Student: The target is an archaeal LysR family transcriptional regulator: MKLKAKVWLERDGWPLLGEGRARLLEAIDEERSILKAAEKLEMSYRHAWGIIQRVNKAWGEDVVRSARGGKKGGKTELTANGRALLNEYHEKVATLERFLR

The starting antibody Fv, numbered sequentially along each chain, is: VH: EVQLVESGGGLVQPGGSLRLSCATSGYSISKGFMHWMRQAPGKGLEWVAGISGYTGSTSYADSVKGRFTISVDKSKNTLYLQMNSLRAEDTAVYYCARNLYYTSSLSGTLFNVWGQGTLVTVSS VL: DIQMTQSPSSLSASVGDRVTITCRASQDISGSLNWYQQKPGKAPKLLIYYAKYLRSGVPSRFSGSGSGTDYTLTISSLQPEDFATYYCQQSETVPLTFGAGTKVEIK

Tutor: All structures and binding effects discussed here are predictions, not measurements.

Student: What does Y to N at light position 53 do?

Tutor: It is strongly disfavored by the calculation. In CDR-L2, light Y53 rests against target W59 and A84 and hydrogen-bonds to N81. With asparagine, the antibody has no reliable placement, plausibly because a small amide cannot cover the surface the ring does.

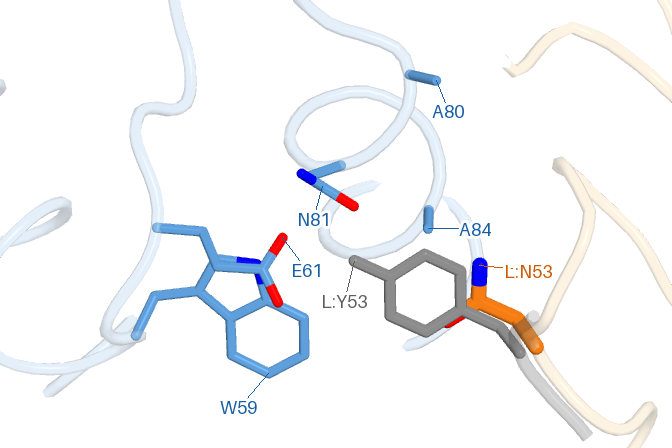
Light Y to N at position 53 near target W59, N81 and A84, with the old side chain gray, the new one orange and target residues blue. Each close-up shows one of several predicted models, with close polar atoms joined by dashes; the discussion ignores those that don't recur across predictions.

Student: And K to Q at light position 52, with E to D at light position 92?

Tutor: The pair is predicted to be very harmful. Light K52 forms a salt bridge with target E61, and light E92 with target R68. Removing one charge and shortening the other side chain could disrupt both, but the resulting complex is uncertain, and neither replacement can be blamed alone.

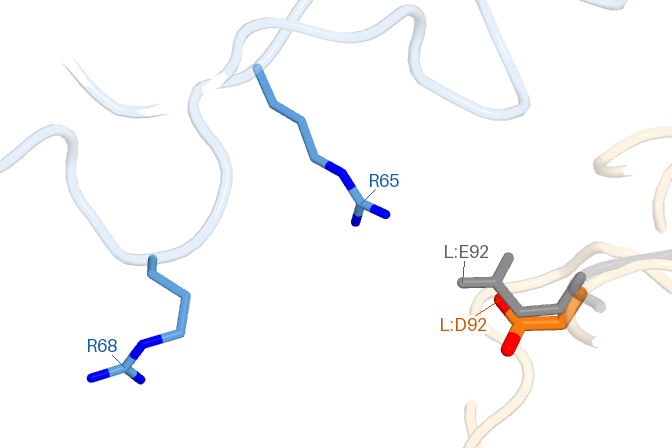
Light E to D at position 92, with target R65 and R68.

Student: What about Y to W at light position 50?

Tutor: That candidate is far inferior by the score. Light Y50 in CDR-L2 lies against target helix residues A80, R83 and A84. Tryptophan yields no dependable arrangement, perhaps because it is too bulky there.

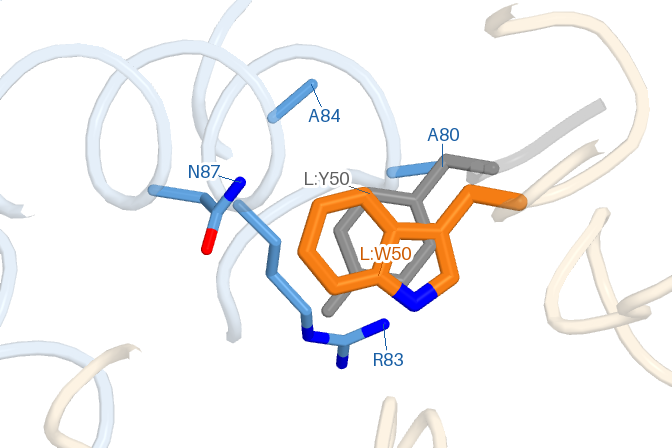
Light Y to W at position 50, with target A80, R83 and A84.

Student: How does Y to H at heavy position 101 fare?

Tutor: The modelled interaction gets weaker. Heavy Y101 in CDR-H3 touches target N87, while histidine touches H90 and E91 as well. The contacts do not explain the decline.

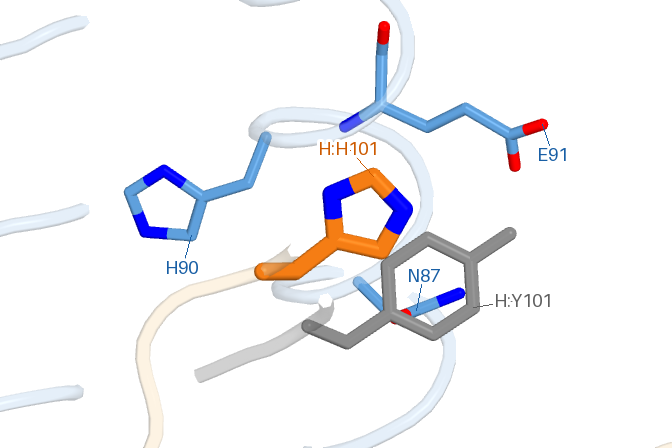
Heavy Y to H at position 101, with target N87, H90 and E91.

Student: And Y to H at light position 50?

Tutor: The calculation strongly disfavors it. Tyrosine's fit against target A80, R83 and A84 gives way to an uncertain complex. Since larger and smaller rings both fare badly, this spot seems to suit tyrosine's particular shape and chemistry.

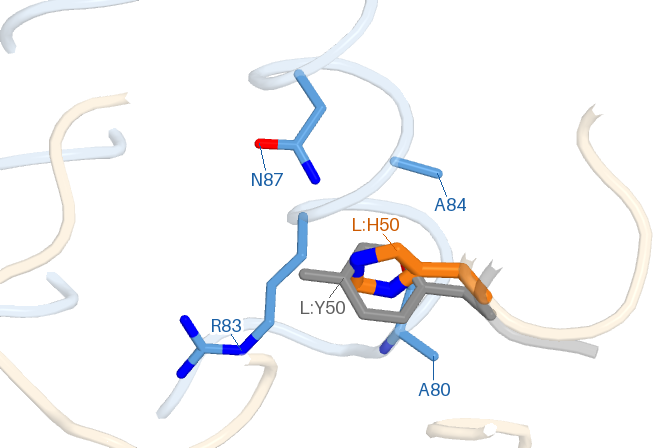
Light Y to H at position 50, with target A80, R83 and A84.

Student: What happens with G to Q at heavy position 26?

Tutor: It is predicted to be harmless, without benefit. Neither residue makes lasting target contact from this CDR-H1 position. Elsewhere, hydrogen bonds from heavy Y102 to target E30 and light S30 to target R65 disappear, suggesting they matter little.

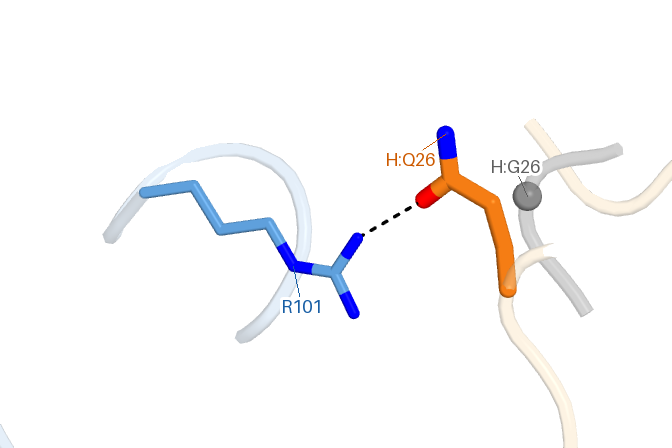
Heavy G to Q at position 26, with target R101.

Student: What about S to K at heavy position 104?

Tutor: The modelled interaction is about as strong. This CDR-H3 serine hydrogen-bonds to target D29 and lies against D29 and E30. Lysine instead forms a salt bridge with E30, while heavy Y102 loses its E30 hydrogen bond and gains contact with D29. The changes may offset each other.

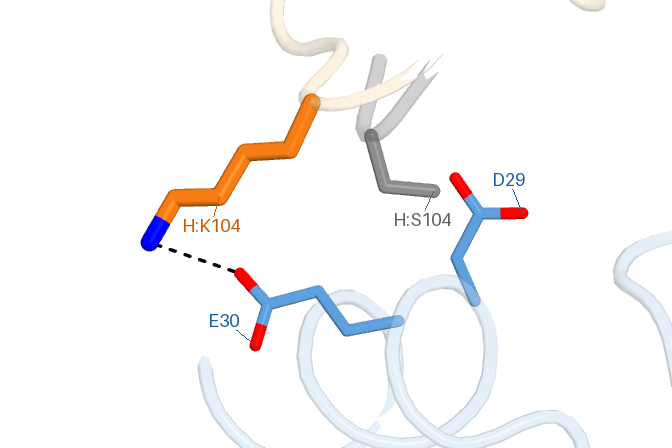
Heavy S to K at position 104, with target D29 and E30.

Student: And S to A at that same position?

Tutor: This too is neutral by the score, so the starting design remains the incumbent. Alanine still touches target D29 and E30 but lacks serine's hydrogen bonds, which therefore look dispensable.

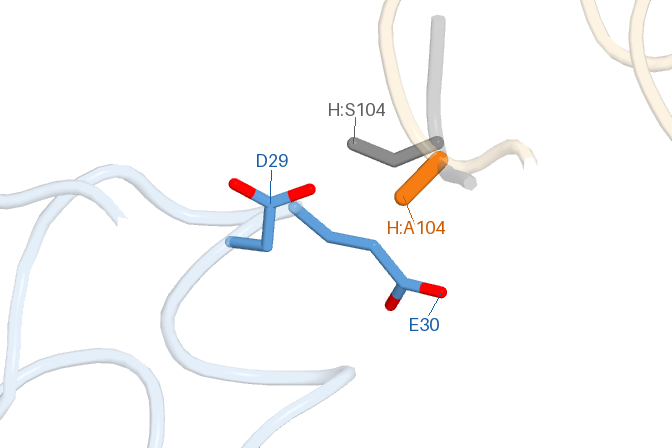
Heavy S to A at position 104, with target D29 and E30.

Student: What comes of Y to K at heavy position 54, with S to K at heavy position 107?

Tutor: The pair is favored by the calculation and becomes the incumbent. Heavy position 54 in CDR-H2 has no steady target contact either way. In CDR-H3, heavy S107 only grazes target R83, whereas lysine forms a salt bridge with E77, despite the nearby positive R65. Heavy Y102 also gains contact with target D29. The bridge is a plausible cause, but neither replacement is isolated.

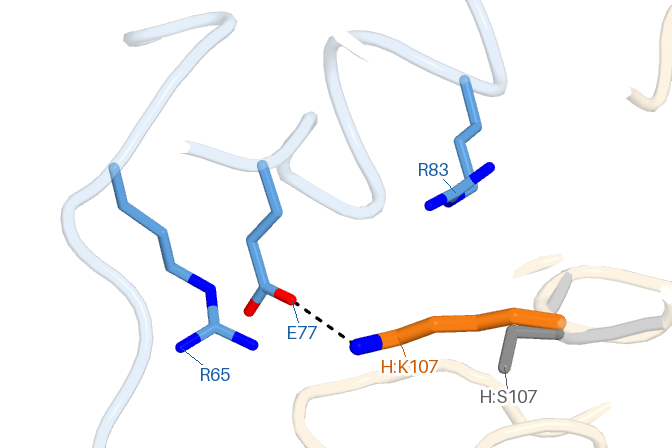
Heavy S to K at position 107, with target R65, E77 and R83.

Student: What about K to S at heavy position 107, with S to A at light position 32?

Tutor: This candidate is inferior to the incumbent by the score. The bridge to target E77 goes, as does a hydrogen bond from light Y50 to target N87. Neither residue at light position 32 steadily touches the target, so the lost lysine is the likelier cause, though alanine may contribute.

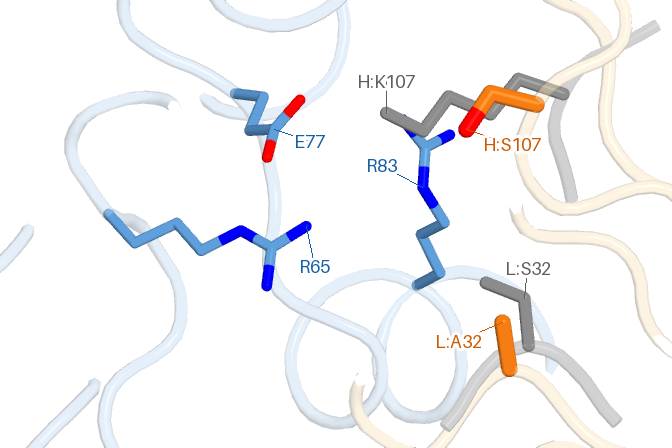
Heavy K to S at position 107 and light S to A at position 32, with target R65, E77 and R83.

Student: And Y to L at heavy position 101, with S to R at light position 30?

Tutor: Predicted binding hardly changes, and the incumbent stays. Leucine touches target L86, giving up tyrosine's contact with N87 and E91, including a hydrogen bond to E91. In CDR-L1, arginine trades serine's hydrogen bond to target R65 for a salt bridge with E77, while lying against the like-charged R65. Heavy K54 gains a bridge to target E30, but heavy Y102 loses contact with target D29, and light Y50 its bond to target N87. Gains and losses may cancel.

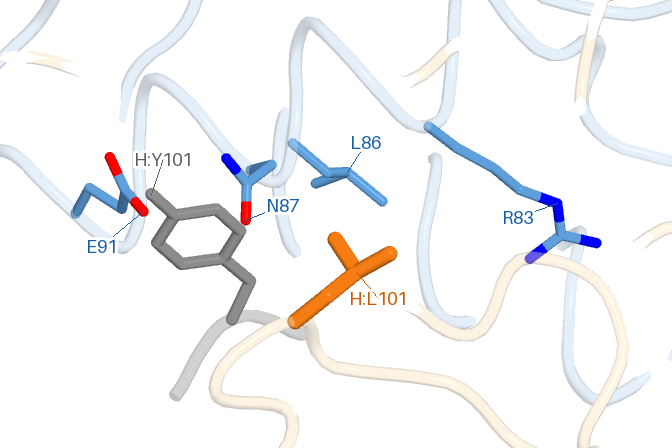
Heavy Y to L at position 101, with target L86, N87 and E91.

Student: How does S to Y at light position 32 fare?

Tutor: The modelled interaction gets stronger, making this the incumbent. Where serine has no lasting contact, tyrosine reaches from CDR-L1 to lie against target A80 and R83 and hydrogen-bond to R83. It appears to fill unused space beside the helix.

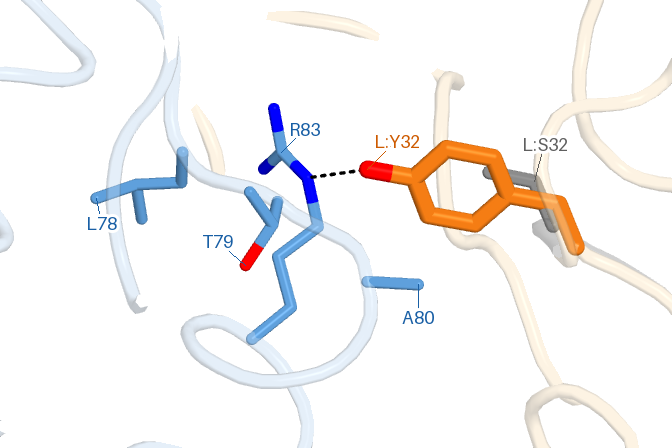
Light S to Y at position 32, with target A80 and R83.

Student: What about T to Y at heavy position 103?

Tutor: It is about level by the score and is not kept. This CDR-H3 threonine only brushes target D29 and R83, while tyrosine hydrogen-bonds to N87 and the R83 backbone. Heavy Y101 also gains contacts with target N87 and E91. Why these additions bring no benefit is unclear.

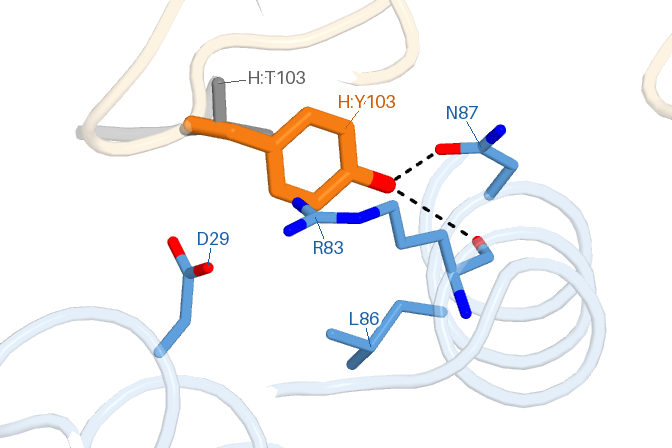
Heavy T to Y at position 103, with target D29, R83 and N87.

Student: And Y to E at light position 49?

Tutor: The replacement is predicted to be harmless, but the incumbent stands. This framework tyrosine touches target A84 and hydrogen-bonds to E88, whereas glutamate scarcely reaches N87. Heavy Y101 meanwhile swaps contact with target H90 for N87. Light Y49 seems less important than its neighbor Y50.

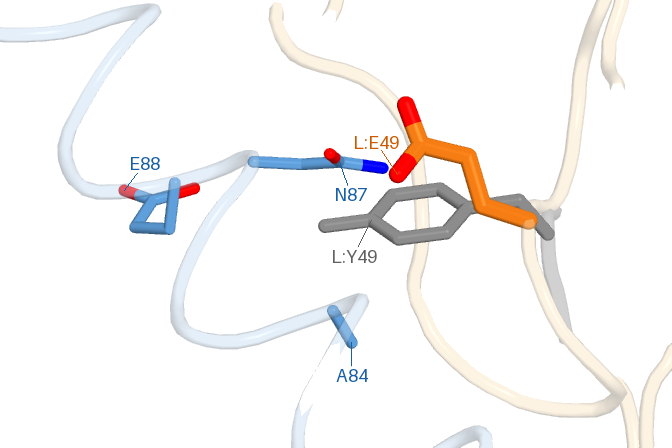
Light Y to E at position 49, with target A84, N87 and E88.

Student: What does N to Q at heavy position 112 do?

Tutor: It is predicted to be helpful and joins the incumbent. Asparagine at this CDR-H3 position has no stable target contact, while glutamine hydrogen-bonds to target N87. Its extra methylene probably brings the amide within reach.

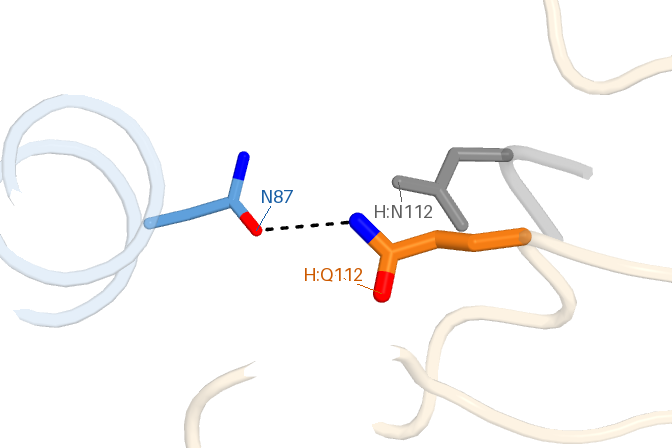
Heavy N to Q at position 112, with target N87.

Student: And Y to E at light position 32?

Tutor: The calculation disfavors it, so tyrosine stays. In the incumbent, light Y32 rests against target A80 and R83, hydrogen-bonding to R83 and the backbones of L78 and A80. Glutamate keeps the A80 contact and forms a salt bridge with R83, which apparently cannot make up for the ring and backbone bonds.

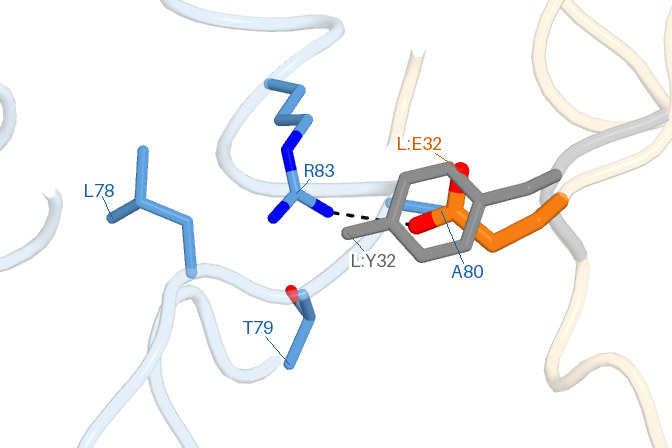
Light Y to E at position 32, with target L78, A80 and R83.

Student: Which design is best overall?

Tutor: The incumbent, which is far superior to the start by the score and has a confidently predicted interface. It carries Y to K at heavy position 54, S to K at heavy position 107, N to Q at heavy position 112 and S to Y at light position 32: VH: EVQLVESGGGLVQPGGSLRLSCATSGYSISKGFMHWMRQAPGKGLEWVAGISGKTGSTSYADSVKGRFTISVDKSKNTLYLQMNSLRAEDTAVYYCARNLYYTSSLKGTLFQVWGQGTLVTVSS VL: DIQMTQSPSSLSASVGDRVTITCRASQDISGYLNWYQQKPGKAPKLLIYYAKYLRSGVPSRFSGSGSGTDYTLTISSLQPEDFATYYCQQSETVPLTFGAGTKVEIK

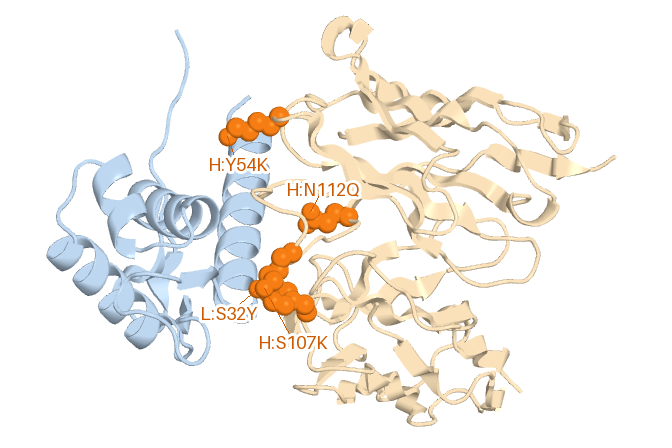
The final complex, with the target pale blue, the binder pale orange and side chains that differ from the start as orange spheres.

Student: So what does this target want from a binder?

Tutor: The predictions favor tyrosines at light positions 32, 50 and 53, covering the target helix around A80, R83 and A84, along with W59. Around that patch, they favor glutamine at heavy position 112 to reach target N87, and probably lysine at heavy position 107 to pair with target E77. Light K52, facing target E61, and light E92 look worth keeping, though their effects are not separated. Heavy Y101 lies along target H90, E91 and A94, and heavy Y102, never varied, sits against target E26, D29, L78 and L86.

Heavy positions 26, 103 and 104 and light position 49 tolerate the replacements tried. The predictions argue against asparagine at light position 53, tryptophan or histidine at light position 50, glutamate at light position 32 and histidine at heavy position 101. They favor preserving well-fitted tyrosines, and an added hydrogen bond or salt bridge does not by itself guarantee stronger modelled binding.